The target was phosphodiesterase delta-like protein.

Target sequence: MATTATRHQDSKLSEKAESILAGFKLNWMNLRDAETGKVLWQSTEDMADPKREHKAHVPKNLLKCRTVSREINFTSSVKIEKFRLEQRVYLKGTIIEEWYFDFGFVIPDSTNTWQNMIEAAPESQMFPPSVLSGNVVVETLFYDGDLLVSTSRVRLYYD

Starting minibinder sequence: QKEKYRFAQIAEVTLPNGEEITLVLIADDKEERKKLLKKYIKYLEKAAEKNKGNPELVKILKMAIKNFEEEIKEL

Here is the predicted structure of the unmutated complex.
Amino acid sequence: MATTATRHQDSKLSEKAESILAGFKLNWMNLRDAETGKVLWQSTEDMADPKREHKAHVPKNLLKCRTVSREINFTSSVKIEKFRLEQRVYLKGTIIEEWYFDFGFVIPDSTNTWQNMIEAAPESQMFPPSVLSGNVVVETLFYDGDLLVSTSRVRLYYD
Amino acid sequence: QKEKYRFAQIAEVTLPNGEEITLVLIADDKEERKKLLKKYIKYLEKAAEKNKGNPELVKILKMAIKNFEEEIKEL
């Protein structure tokens, strides 16, 4: 299976991922109605922290937005050559949406505000808040190119 | 089959010395992407020259320049 050289390479990749994760900080995030620019939700919690499932209480009116603008503010003490996110939205354990966002090169010690426009998938618009609240988990896979740095999870409550 | 959801449209980057750059992260085709990357490289080259008294910042800016140059070669 794995060779000695492969194990050394895997150990170096793990060290790279740990170094990136240790130097990464999500400072704040918000969600806006993309048509009006109104901030519907915001947080200064580090929801990228992989150590626990986070909770986000978002307003029910978010479900009425056809397009949501998401801004995230982050820093990294080390370079990230091809920063990208894969996000999976689960409803009661079944994937209902999957998104891909490419940032690219992250300059070490820079502070970055990254804006993403997100169009709601048809499946997420088929359910009322009472079905969704507490049952939607957003899983975020943080990559540098093909290197998985971390996986984090946020459970959504629609109030 | 991959989802066709939108990538990030813009990023506002604050460099370690406090200078700000706006990056457009989405382009409709390869030629537009190359044009954007060349624009960012020229900006970063000017920033490196302006800050040549700060060798640590210049090193960081040259890393970014090299990364964008490599992306251009891959397009």

All structures and binding outcomes here were computed, and none was measured.

## Variant 1

In the Glu3Arg/Asn67Gln variant, the binder's predicted hold on the target was essentially unchanged, so the starting design remained the baseline. Binder Arg3 traded packing against target Tyr100 for contacts including a salt bridge to target Glu97, while binder residue 67 stayed against target Phe105. The added polar contacts brought no evident net benefit.

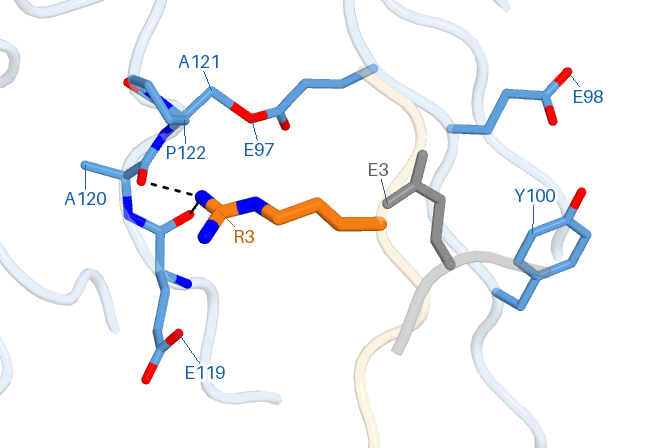
Glu3Arg is shown with the old side chain gray, the new one orange, and target residues including Glu97, Tyr100 and Glu119 blue. Throughout, dashed lines are the polar contacts of just the one model drawn; the description keeps to bonds found in a majority of the models.

## Variant 2

Phe7Leu/Leu25Phe probably left the binder less tightly bound, according to the prediction. Binder Leu25 had rested against target Phe103 and Trp114, whereas the bulkier phenylalanine only grazed Phe103, suggesting a poorer fit. Binder residue 7 made marginal contact before and after.

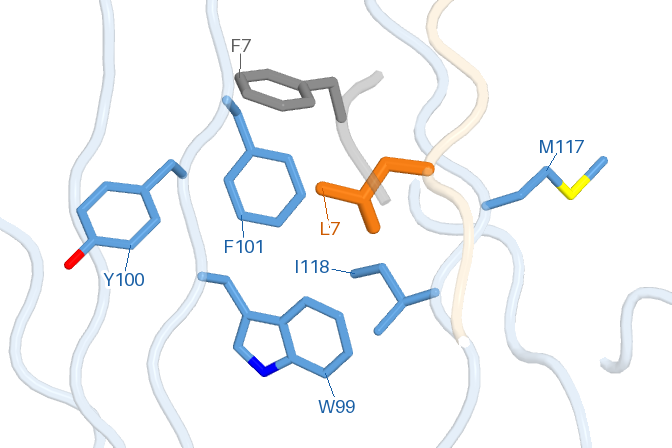
Phe7Leu is shown near target Trp99, Tyr100, Phe101 and Met117, with the old binder overlaid on the new pose.

## Variant 3

For Ala64Val/Asn67Val, predicted affinity was lower than the baseline's. Both binder positions still touched target Phe105, but binder Leu25 lost target Phe103 and Trp114. Valine branches close to the backbone and tends to suit helices poorly, which may have disturbed the binder's second helix, where both mutations sat.

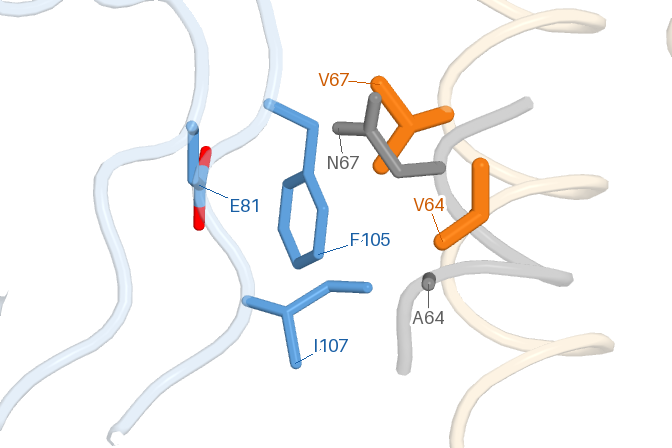
Ala64Val/Asn67Val is shown beside target Glu81, Phe105 and Ile107.

## Variant 4

With Ala8Pro/Asn67Lys, the binder's modelled grip was about the same, and the baseline was kept. Binder Lys67 retained target Phe105 and added a salt bridge to target Glu81. In the binder's first strand, Pro8 lost alanine's contact with target Trp114, so gain and loss may have cancelled.

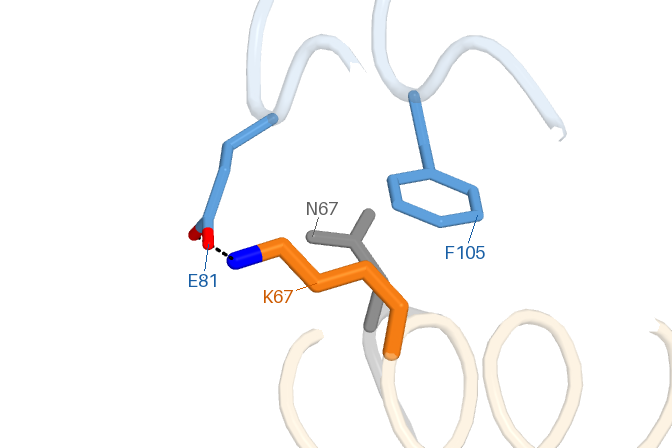
Asn67Lys is shown with target Glu81 and Phe105.

## Variant 5

Gln9Ile/Asn67Ile was predicted to leave the binder more loosely attached. Both isoleucines found packing partners, but binder residue 9 lost its backbone hydrogen bond to target Gln115, and binder Leu25 left target Phe103 and Trp114. Poorer strand pairing may have outweighed the new packing.

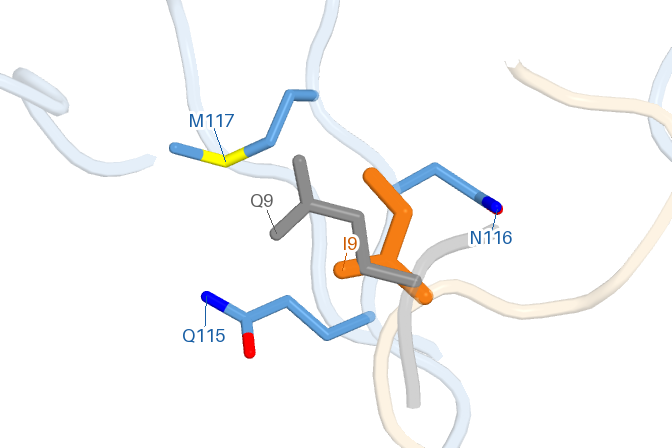
Gln9Ile is shown alongside target Gln115, Asn116 and Met117.

## Variant 6

For Arg6Phe/Ala64Thr, computed affinity fell below the baseline's. Binder Arg6, in a loop, had brushed target Tyr100, Phe101 and Met117, and binder Ala64 had sat against target Phe105 and Ile107. The variant could not be placed reliably on the target, so its contacts offered no explanation.

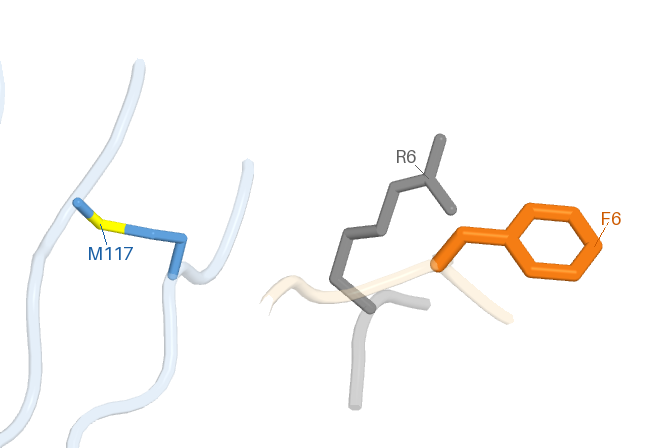
Arg6Phe is shown with target Met117.

## Variant 7

In the Phe7Tyr/Gln9Asp variant, the predicted hold was roughly unchanged, and neither mutation was kept. Binder Tyr7 made no lasting contact, where phenylalanine had made only faint ones. Binder Asp9 lost the backbone bond to target Gln115 and merely skimmed target Met117. The contacts did not explain why this was tolerated.

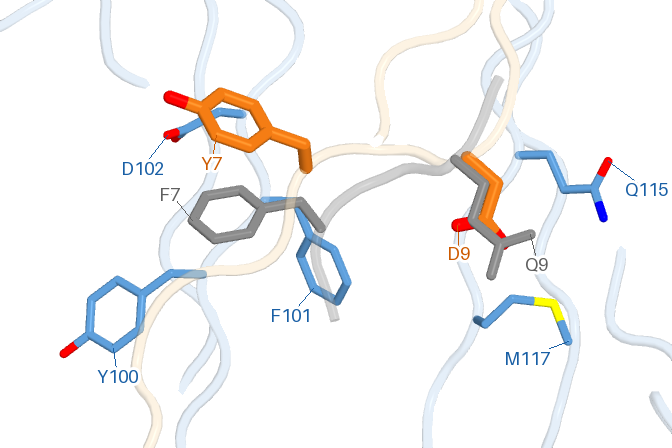
Phe7Tyr/Gln9Asp is shown near target Tyr100, Phe101, Asp102, Gln115 and Met117.

## Variant 8

Ile10Tyr/Ala11Ile left the binder far more tightly bound in the prediction, and became the baseline. Binder Tyr10 kept the backbone bond to target Gln115 and added packing against target Thr113. Binder Ile11 offered target Phe103 a larger nonpolar side chain than alanine, plausibly covering the ring better. Binder Lys4 and Arg6 gained contact with target Trp99, while binder Leu25 lost its aromatic partners. Neither mutation was tested alone.

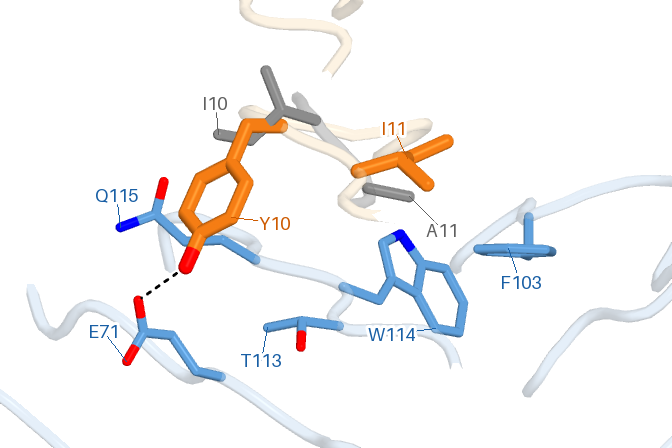
Ile10Tyr/Ala11Ile is shown with target Phe103, Thr113, Trp114 and Gln115.

## Variant 9

For Arg6Pro/Ile60Tyr, predicted affinity was much higher than the baseline's, and both mutations were carried forward. Binder Pro6 gave up arginine's hydrogen bonds and its salt bridge to target Glu119, lying against target Phe101 and Asn116. In the binder's second helix, Tyr60 kept target Pro108 and exchanged target Ile107 for Lys79. A stiffer loop, the ring's longer reach, or both may have helped.

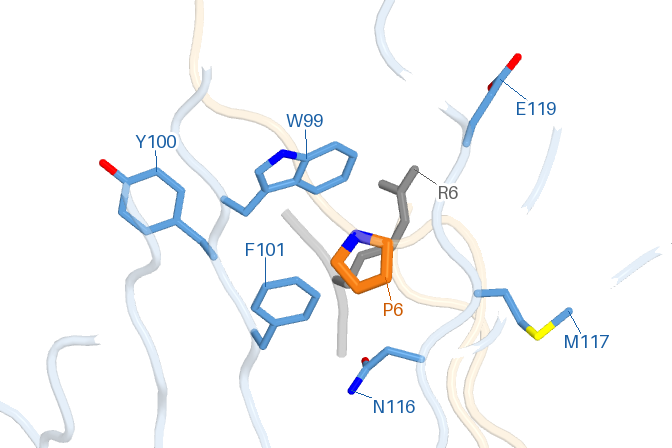
Arg6Pro is shown among target Trp99, Phe101, Asn116 and Glu119.

## Variant 10

With Glu12Tyr/Pro16Gln, the binder's computed hold was weaker. Binder Tyr12 preserved the backbone bond to target Thr113 and added packing there, but binder Gln16 scarcely reached target Asp109, against which proline had rested. Losing either the glutamate's charge or the proline's rigidity could have been responsible.

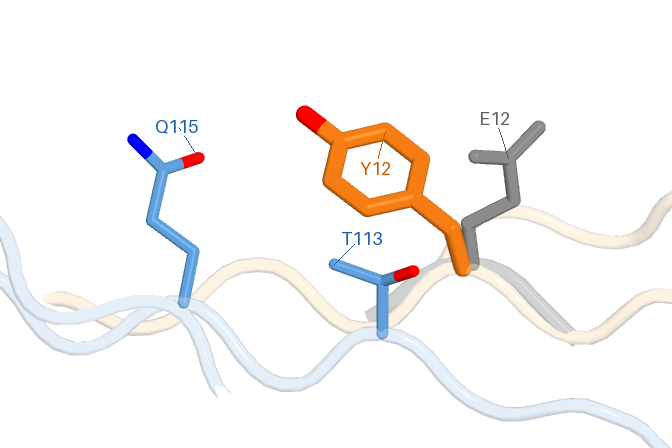
Glu12Tyr is shown beside target Thr113 and Gln115.

## Variant 11

Tyr5His/Ile11Val was expected to leave the binder less tightly bound. Binder residues 5 and 11 still met target Tyr100 and Phe103, respectively, although binder Lys4 lost target Ala121. The smaller side chains may have buried less of those aromatic rings.

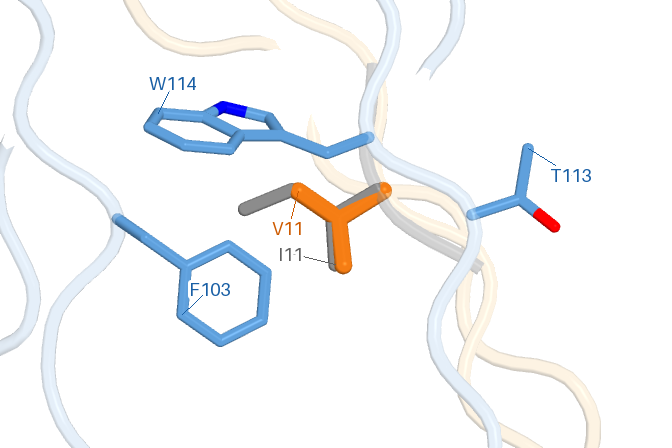
Ile11Val is shown with target Phe103, Thr113 and Trp114.

## Variant 12

For Glu12Ser/Asn67His, modelled affinity was lower than the baseline's. Binder Ser12 maintained the backbone bond to target Thr113, and binder His67 added packing against target Lys82 and Gly104. Farther away, binder Lys4 lost target Ala121 and its salt bridge to target Glu123, and binder Phe7 lost target Thr67, possibly outweighing the local gains.

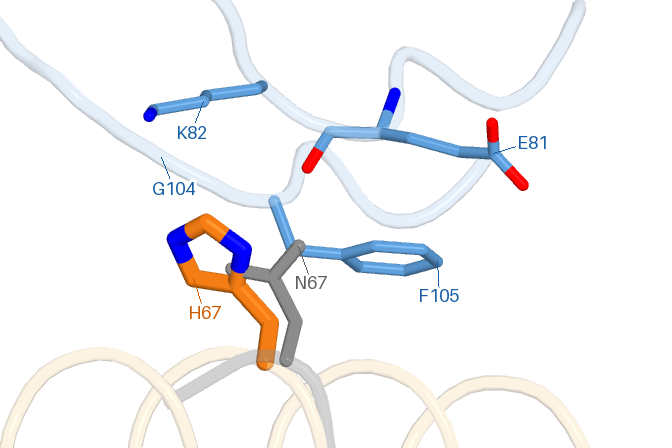
Asn67His is shown near target Glu81, Lys82, Gly104 and Phe105.

## Variant 13

In the Lys4His/Ala64Asp variant, the predicted hold weakened. Binder His4 kept the backbone bonds to target Glu98 and Tyr100 but lacked lysine's salt bridge to target Glu123. Binder Asp64 put a charge against target Phe105, and binder Asn67 lost contact with that ring. Either change could have been costly.

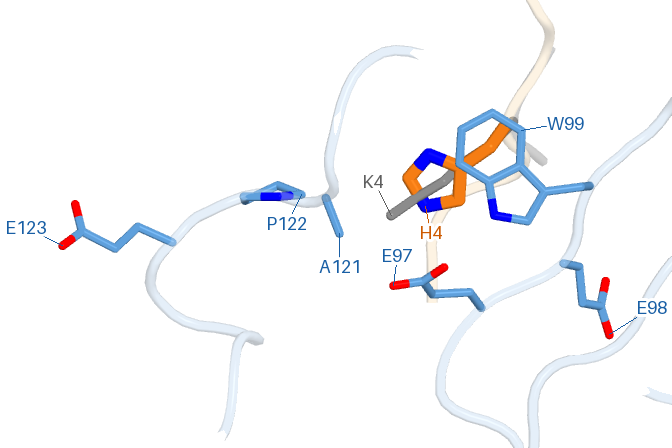
Lys4His is shown with target Glu97, Glu98, Trp99 and Glu123.

## Variant 14

Tyr5Ile/Tyr10Gln probably loosened binding, as modelled. Binder Ile5 only grazed target Tyr100, where tyrosine had packed. Binder Gln10 kept its backbone bond but lost packing against target Gln115 and Met117. Reduced side-chain contact at either site was a plausible cause.

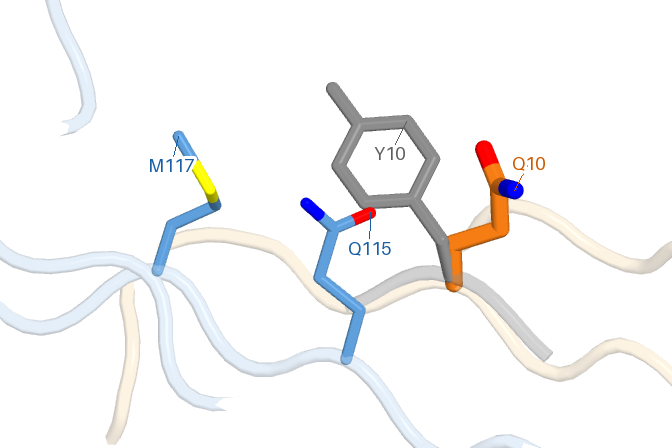
Tyr10Gln is shown beside target Gln115 and Met117.

## Variant 15

For Gln9Tyr/Glu12Thr, predicted affinity was below the baseline's. Both binder positions kept their hydrogen bonds, and Tyr9 added packing against target Asp102. Binder Lys4 lost target Ala121 but gained a salt bridge to target Glu97. These shifts did not clearly explain the result.

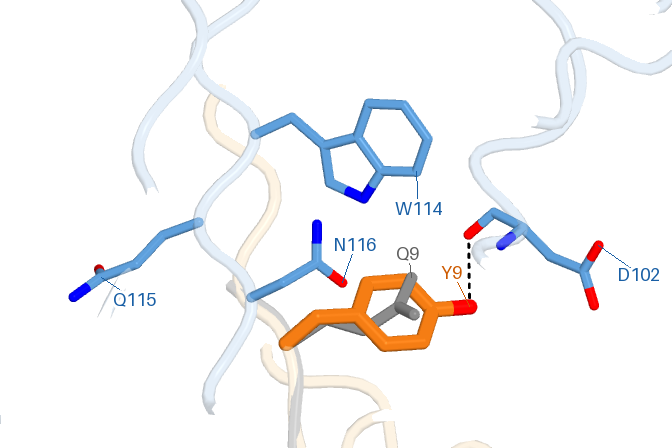
Gln9Tyr is shown among target Asp102, Trp114, Gln115 and Asn116.

## Variant 16

With Tyr10Ile/Phe68Lys, the binder's predicted hold was stronger, and this became the baseline. Binder residue 10, back to isoleucine, lost target Met117 but kept its packing and backbone bond with target Gln115. Binder Lys68 replaced phenylalanine's contact with target Phe105 by a hydrogen bond to the backbone of target Phe103. Binder Tyr60 and Leu61 gained target Ile107, suggesting a better-seated helix, though neither mutation could be credited alone.

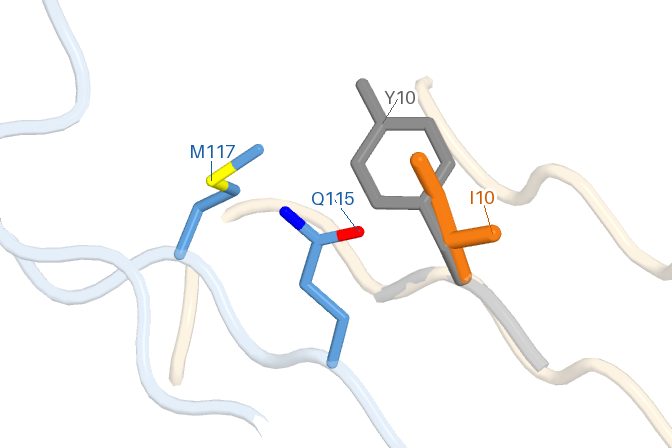
Tyr10Ile is shown with target Gln115 and Met117.

## Overall design and target preferences

Variant 16 was the best design, with far stronger predicted binding than the start. Its net mutations were Arg6Pro/Ala11Ile/Ile60Tyr/Phe68Lys.

Final sequence: QKEKYPFAQIIEVTLPNGEEITLVLIADDKEERKKLLKKYIKYLEKAAEKNKGNPELVKYLKMAIKNKEEEIKEL

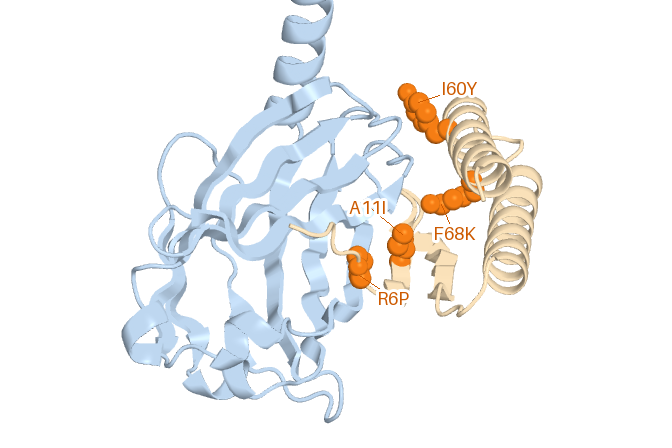
The final complex is shown with the target pale blue, the binder pale orange, and side chains differing from the start as orange spheres.

The predictions favored a binder strand paired along the target's, with binder residues 7, 8, 10, 12 and 14 bonding backbone to backbone with target Met117, Gln115, Thr113 and Thr111. Side-chain preferences were less certain because mutations came in pairs. The better binders had isoleucine at 11 against target Phe103, and isoleucine or tyrosine at 10. Their preceding loop had lysine at 4 near target Glu123, tyrosine at 5 and proline at 6. Their second helix covered target Phe105, Ile107 and Pro108, with tyrosine at 60, a small alanine at 64, and hydrogen-bonding asparagine and lysine at 67 and 68.

The predictions disfavored variants that enlarged binder Ala64, shrank binder Tyr5 or Ile11, replaced binder Lys4 or Glu12, or put valine, isoleucine or histidine at binder position 67.